# Side-chain replacements in a minibinder against a bacterial protein

The target is a bacterial protein, or one domain of it, annotated as "RNA signal recognition particle 4.5S RNA". Its site spans a helix, a long loop and a neighbouring strand, mixing methionines and aromatic rings with charged residues.

Target sequence: MYLAIAILSVKPENKADYHKAAEFMADWSMKYGALEVMEAWEDTVPTGNVTDMRMAVNAPDDERIVAGWVIWPDKETLDRAKEAMGKGEGFEGYPEGDPPFDGSRLIFGEFEPLLTRGRKED

Starting 90-residue binder: MSEAEKARMRKILVKRGRRIVAQVRELKALVKARGEPASSLNLFDVFNFPTQLLAFKRAAKKVGLSKNDEVFGRIERRFKEAIESLLDDD

Predicted complex (target, then binder):
């Protein structure tokens, strides 16, 4: 198990377009071997005294925080998916239009799991 | 669209497609200069280039320029080669 995690900010008026792009990328990721995809829209993102999620991505006041992750079987599967993504494999249906967010403020990391628990009802 | 407008749009699109390829090559050069492995690239860096190429291909199709155009075909091949180089540590 290997994780890719992103934090970014999105203008509320772009939420629908972001959802379309995120849905495409989630379906793409699952096709290329991802085990799980989550995209989460801000409900409550507290301000911190030292740091917080808004500071981390330099979010404009009018934007909402989005947190997302993709769980892969292993790093090798993710690396093969990155190669396919870079070549544009499976991208023919990617939504048209301007990007729904400012990618220059997106932060990203790849993680080995330290601890896991599953959902009991799944 | 007139033939003159198509010719003007073709010139613009060729320049744009060549710029996309150049940007990938520039990122490779930067990564290599830092001594970093391809695995250090974040997913967004990898994502951004194919969406730009797709937008280029869609724009070419809308103005009646096809994938059979030799210059556009060469741009696409060079893009794929540049991406393979970017993602390869060798």
């Amino acid at each position: 198990m290997y994780l890719a995690i992103a934090i970014l900010s999105v203008k509320p008026e772009n939420k629908a377009d972001y959802h379309k792009a995120a849905e495409f990328m989630a379906d793409w990721s699952m096709k290329y071997g991802a085990l799980e995809v989550m995209e989460a829209w801000e409900d409550t993102v507290p301000t911190g005294n030292v740091t917080d999620m808004r500071m981390a991505v330099n979010a404009p006041d009018d934007e909402r925080i989005v947190a997302g992750w993709v769980i892969w079987p292993d790093k090798e599967t993710l690396d093969r998916a990155k190669e396919a993504m870079g070549k544009g494999e499976g991208f023919e249906g990617y939504p048209e239009g301007d990007p729904p967010f400012d990618g220059s403020r997106l932060i990203f990391g790849e993680f080995e799991p330290l601890l896991t628990r599953g959902r009991k009802e799944d | 669209m007139s033939e003159a407008e198509k010719a003007r749009m073709r010139k613009i699109l060729v320049k744009r497609g060549r710029r996309i390829v150049a940007q990938v090559r520039e990122l490779k050069a930067l990564v290599k200069a830092r001594g970093e492995p391809a695995s250090s690239l974040n997913l967004f860096d990898v994502f951004n280039f194919p969406t730009q190429l797709l937008a280029f291909k869609r724009a070419a199709k809308k103005v009646g320029l096809s994938k059979n155009d030799e210059v556009f075909g060469r741009i696409e091949r060079r893009f794929k080669e540049a991406i393979e180089s970017l993602l390869d540590d060798d």

All structures and binding effects here are computed, and would need confirming by experiment. Each variant is made from and compared with the reference, the best design so far. Replacements are always in the binder.

## N42S and P50V

Loop residue N42 touches target F108, while P50 in helix 2 meets target G86 and F91. What follows from serine and valine here?

Prediction: Binding is improved in silico, and this variant becomes the reference. S42 keeps target F108, and V50 adds target M85. Valine may suit the helix and its nonpolar surroundings better than proline, though neither replacement is tested alone.

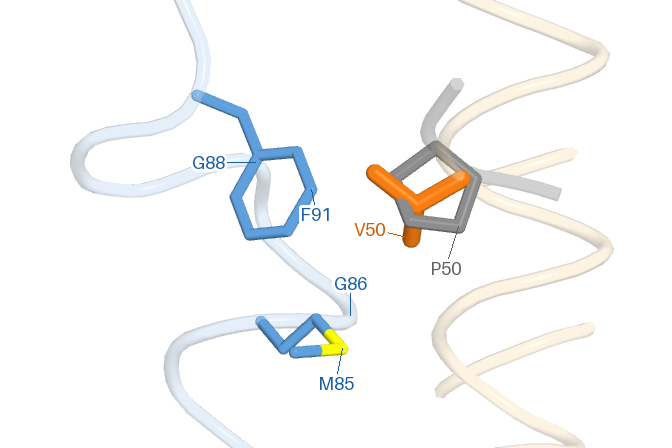
P50V beside target M85, G86 and F91, with the old side chain gray, the new orange and target residues blue. Dashes in these pictures mark polar contacts in a single prediction; the description keeps to bonds found in a majority of the models.

## S42Y and L43I

S42 rests against target F108, and L43 in helix 2 against target L78, K82 and M85. How do tyrosine and isoleucine compare?

Prediction: The pair underperforms in silico. Those contacts persist and I43 adds target F108, so the contacts leave the decline unexplained.

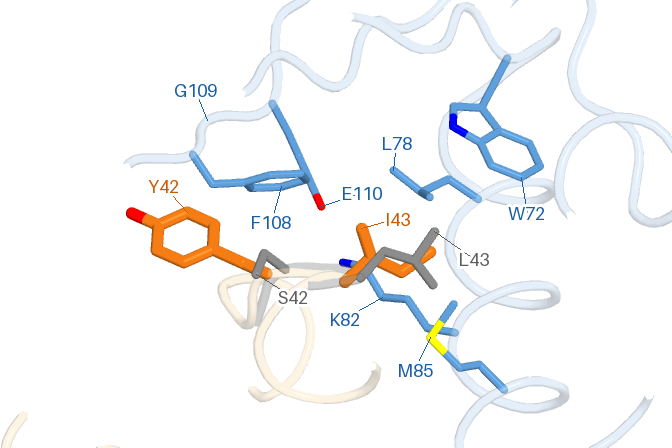
S42Y and L43I near target L78, K82, M85 and F108.

## V50W

V50 sits against target M85, G86 and F91. What does a much larger tryptophan do?

Prediction: Computed affinity decreases sharply. W50 adds target K87 and G88 and hydrogen-bonds to the backbone of M85 and G86, but the binder loses target K75, L78 and F101. The bulky ring probably shifts the binder on its site.

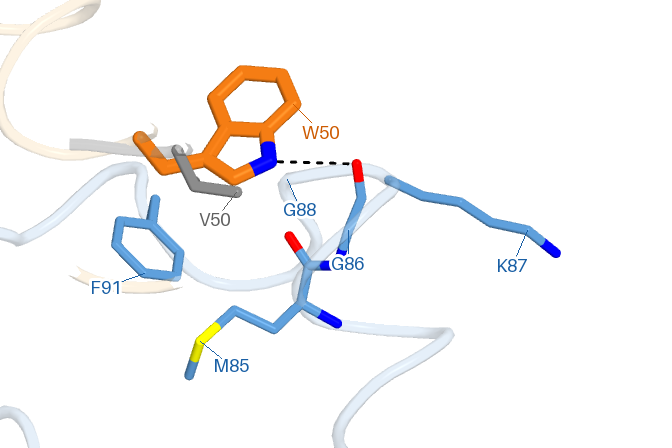
V50W among target M85, G86, K87, G88 and F91.

## R58K and F79K

R58 in helix 2 hydrogen-bonds to the backbone of target E92 and Y94 and lies against E96. F79 in helix 3 grazes target G86. What if both become lysine?

Prediction: The pair is predicted to be strongly deleterious, and no reliable bound arrangement emerges. Lysine lacks arginine's branched array of hydrogen-bond donors, and a charge at 79 might disturb the fold; either could contribute.

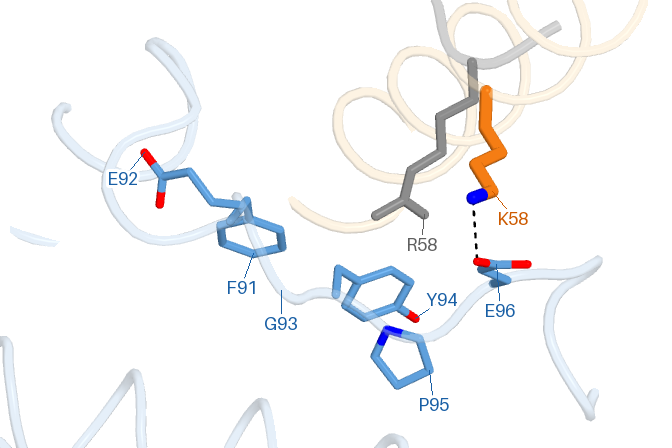
R58K by target E92, Y94 and E96.

## F47L

F47 in helix 2 nestles among target M25, M85, F91 and Y94. How does leucine fare?

Prediction: Modelled binding is essentially unchanged, and the reference keeps F47. L47 loses target Y94 but holds M25, M85 and F91, suggesting that an aromatic ring is optional.

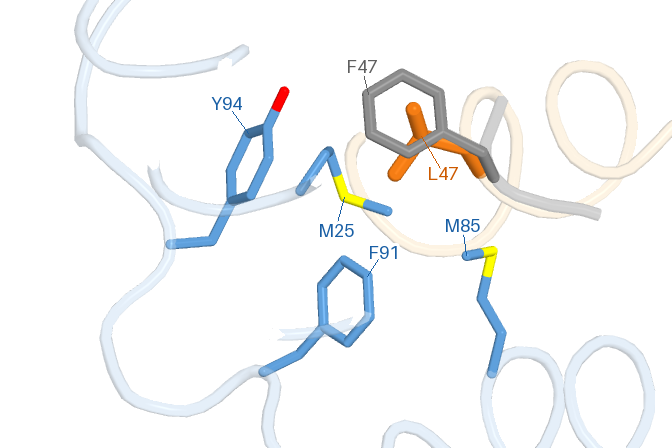
F47L with target M25, M85, F91 and Y94.

## S39Y and V50W

Loop residue S39 makes a backbone hydrogen bond to target K75, and V50 touches target M85, G86 and F91. What comes of large aromatics at both positions?

Prediction: This variant is far inferior by the score. Y39 reaches target D79 and hydrogen-bonds to K82 and E83, while W50 repeats its earlier contacts. V50W alone is similarly costly, making it the likely cause.

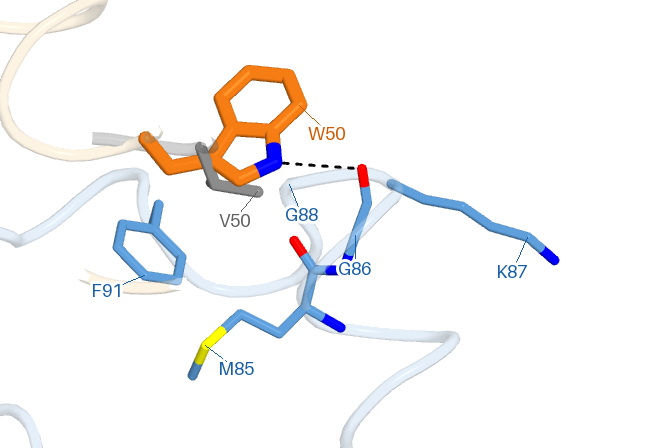
V50W against target M85, G86, K87, G88 and F91.

## R58H

R58 reaches the backbone of target E92 and Y94, alongside E96. What happens with histidine?

Prediction: Computed binding is reduced. H58 still touches target E96 but loses the backbone hydrogen bonds, probably because it is too short.

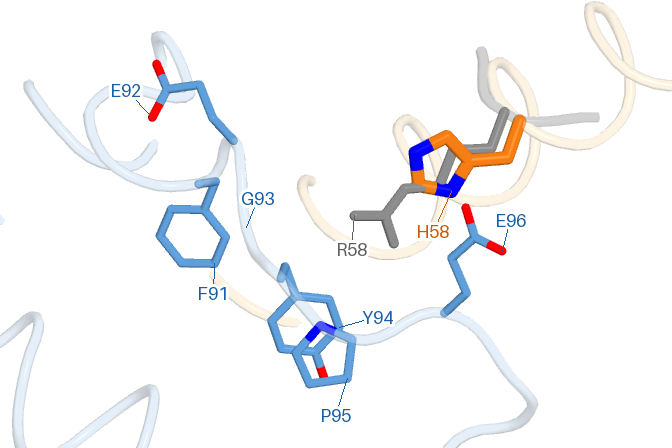
R58H near target E92, Y94 and E96.

## T51W

T51 in helix 2 leans on target F91 and Y94. How does tryptophan suit these aromatic neighbours?

Prediction: The replacement is predicted to be deleterious. W51 leaves target F91 for A21, P95 and the stretch from G97 to P100. Binder F44 and F47 both lose contacts, so the new reach may come at the expense of central packing.

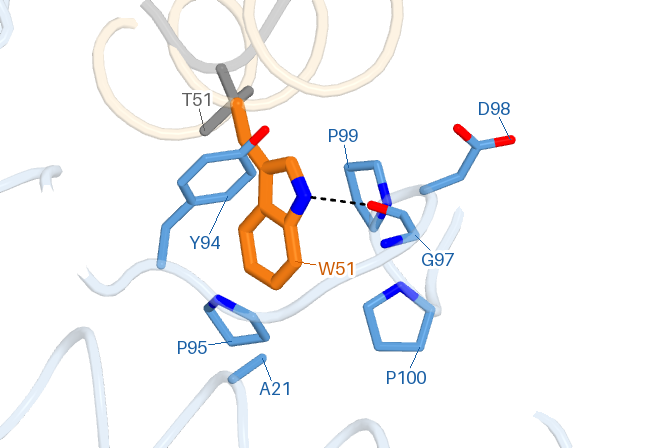
T51W with target A21, Y94, P95 and G97 through P100.

## F47W

F47 contacts target M25, M85, F91 and Y94. What does enlarging it to tryptophan bring?

Prediction: The change is neutral in silico, so F47 stays. W47 adds target F101 and a hydrogen bond to Y94, perhaps offset by binder S39 losing target K75 and binder F44 losing target F108.

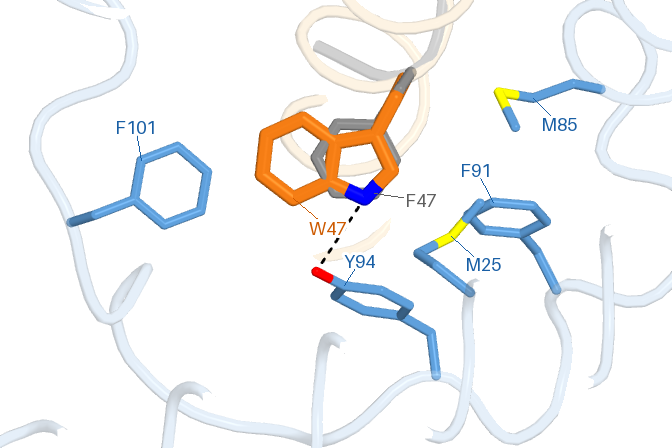
F47W among target M25, M85, F91, Y94 and F101.

## F47V

And what if F47, in that same cluster of target methionines and rings, becomes valine?

Prediction: Expected affinity decreases greatly. V47 retains only target M25 and M85. Since leucine gives up target Y94 without penalty, failing to reach F91 is the likelier problem.

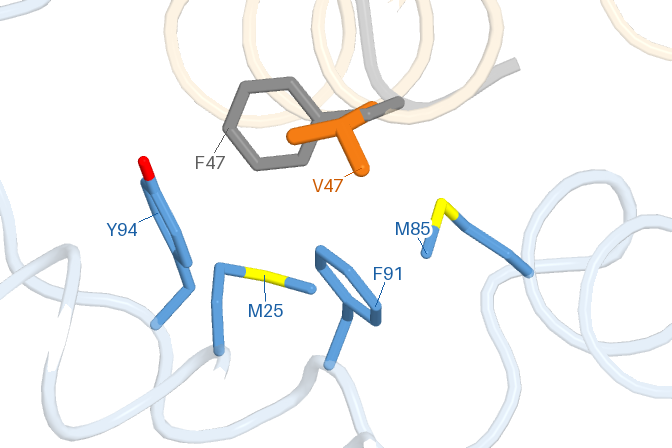
F47V beside target M25, M85, F91 and Y94.

## L43T and F47I

L43 covers target L78, K82 and M85, while F47 extends to target F91 and Y94. How do the beta-branched threonine and isoleucine perform?

Prediction: Together they underperform in silico. T43 loses target L78, and I47 loses target F91 and Y94. This fits a need to reach F91, although the two effects cannot be separated.

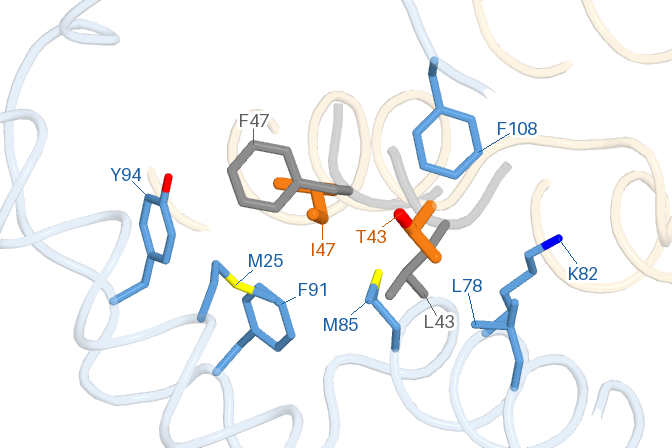
L43T and F47I near target M25, L78, M85 and F91.

## I83M

I83 in helix 3 lies against target G86. Does a flexible methionine make a difference?

Prediction: I83M is predicted to be beneficial and joins the reference. M83 only brushes target G86, so the contacts do not account for the gain.

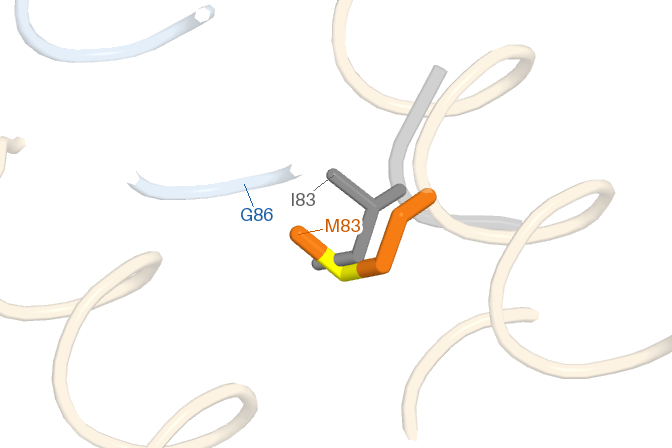
I83M next to target G86.

## F79S

F79 has only a glancing contact with target G86. What is the effect of a small, polar serine?

Prediction: Computed binding is about unchanged, and F79 is retained. S79 has no persistent target contact, while binder K62 gains a salt bridge to target E96. The ring seems to contribute little to the interface.

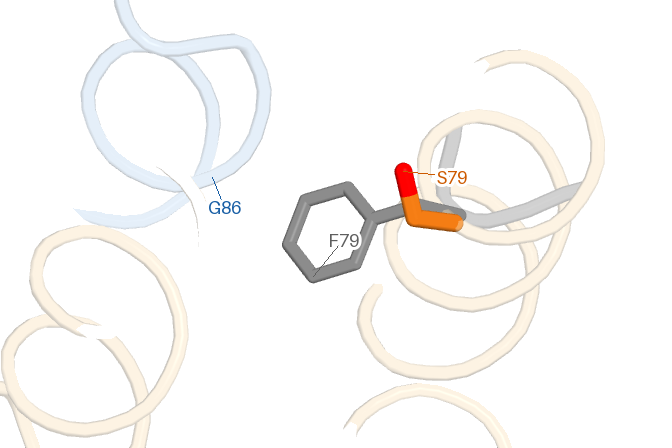
F79S with target G86.

## Q23E

Q23 in helix 1 makes no lasting contact with the target. Does glutamate's negative charge matter?

Prediction: The replacement is predicted to be neutral and is not carried forward. E23 also stays off the target, which probably explains the indifference.

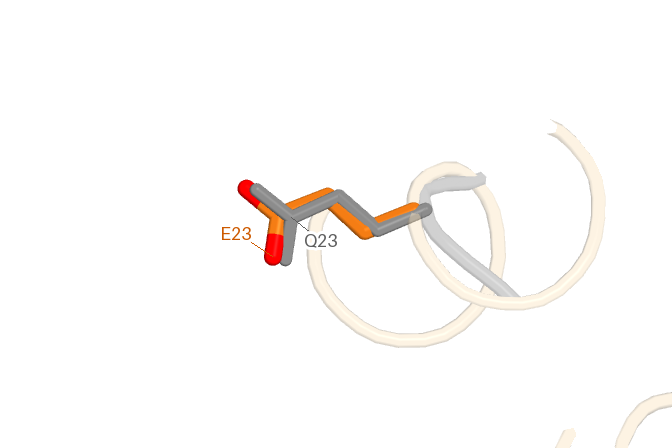
Q23E, with no target residue near enough to draw.

## D69P and D88S

Neither D69 in helix 3 nor loop residue D88 steadily touches the target. What happens with proline and serine?

Prediction: This variant is superior by the score and becomes the reference. Neither new residue engages the target, so contacts offer no explanation. Reduced negative charge or a stiffer backbone might help, but neither replacement can be credited alone.

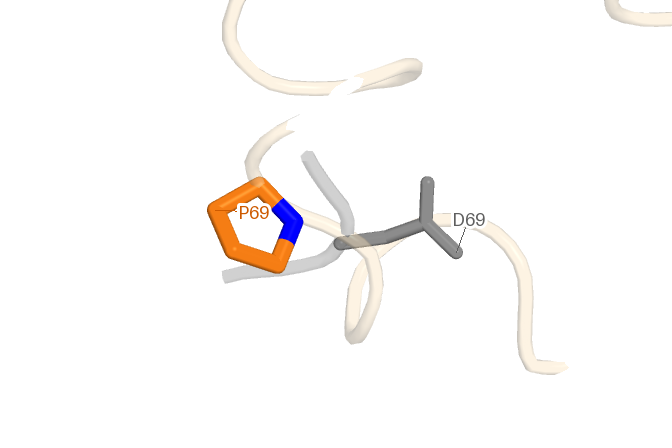
D69P, with no target residue within drawing range.

## R58I and L87V

R58 hydrogen-bonds to the target loop at E92 and Y94, and L87 in helix 3 skims target K82, E83 and G86. What do isoleucine and valine do?

Prediction: Modelled binding is greatly reduced. V87 settles against those same neighbours, while I58 keeps only target E96. As with histidine, lost hydrogen bonds are a plausible cause, though L87V may contribute.

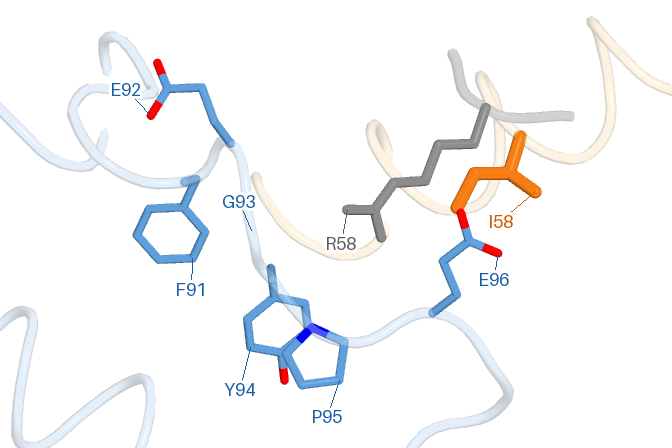
R58I beside target E92, Y94 and E96.

## L87K

L87 lightly touches target K82, E83 and G86. How does lysine fare among these mixed charges?

Prediction: Computed affinity decreases. Binder K87 meets target E83 without a salt bridge, and S39 loses the backbone hydrogen bond it makes to target K82 in this reference. Repulsion from K82 may play a part.

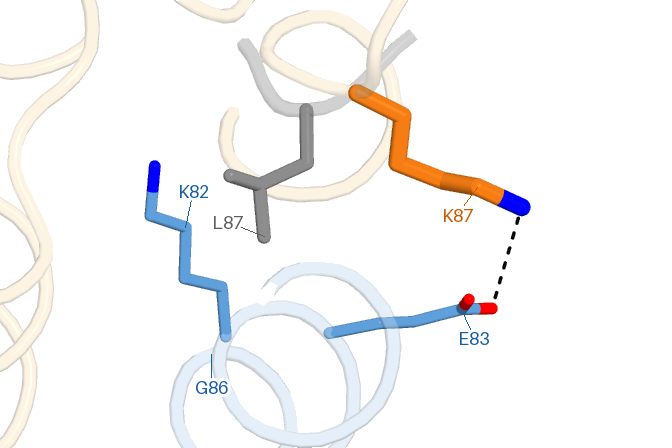
L87K near target K82, E83 and G86.

## V46R

V46 in helix 2 rests on target M85. What results from a long, charged arginine?

Prediction: The variant underperforms badly in silico. R46 keeps target M85 and hydrogen-bonds to the K82 backbone, but L43 loses target L78 and V50 loses target M85. A bulky charge probably disrupts this nonpolar patch.

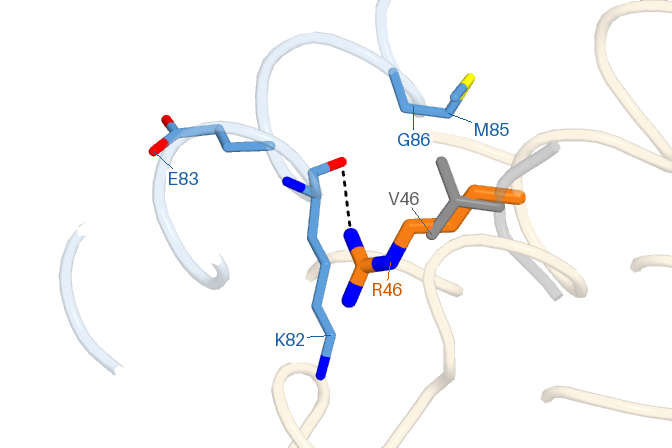
V46R among target K82, E83, M85 and G86.

## The final design and what this target wants

The best design of the series carries N42S, P50V, D69P, I83M and D88S. It is far superior to the start by the score, with a confidently modelled interface.

Final sequence: MSEAEKARMRKILVKRGRRIVAQVRELKALVKARGEPASSLSLFDVFNFVTQLLAFKRAAKKVGLSKNPEVFGRIERRFKEAMESLLSDD

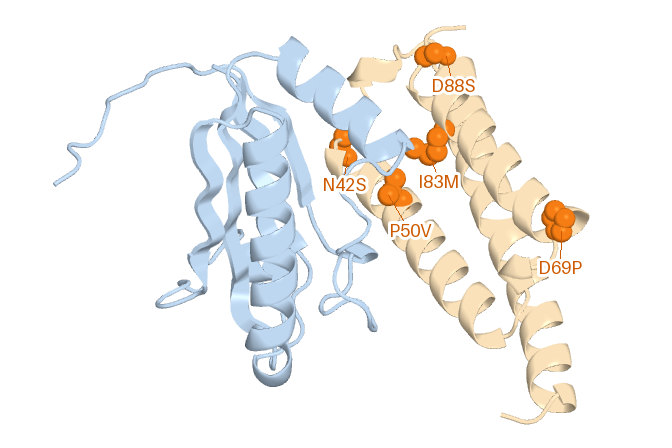
The final complex, with the target pale blue, the binder pale orange and side chains differing from the start as orange spheres.

The predictions favor a largely nonpolar face on binder helix 2. L43 and V46 cover target M85, F44 lies on target F101, G103, L106 and F108, and the preceding binder loop makes backbone hydrogen bonds to target K82. Position 47 needs a hydrophobic side chain that reaches target F91, with phenylalanine, leucine and tryptophan ranking alike. Compact residues suit 50 and 51, and arginine is preferred at 58, where it hydrogen-bonds to the backbone of target E92 and Y94.

They disfavor tryptophan at 50 or 51, valine at 47, arginine at 46, lysine at 87 and giving up R58. Extra contacts appear to be worth little when they displace the packing already in place.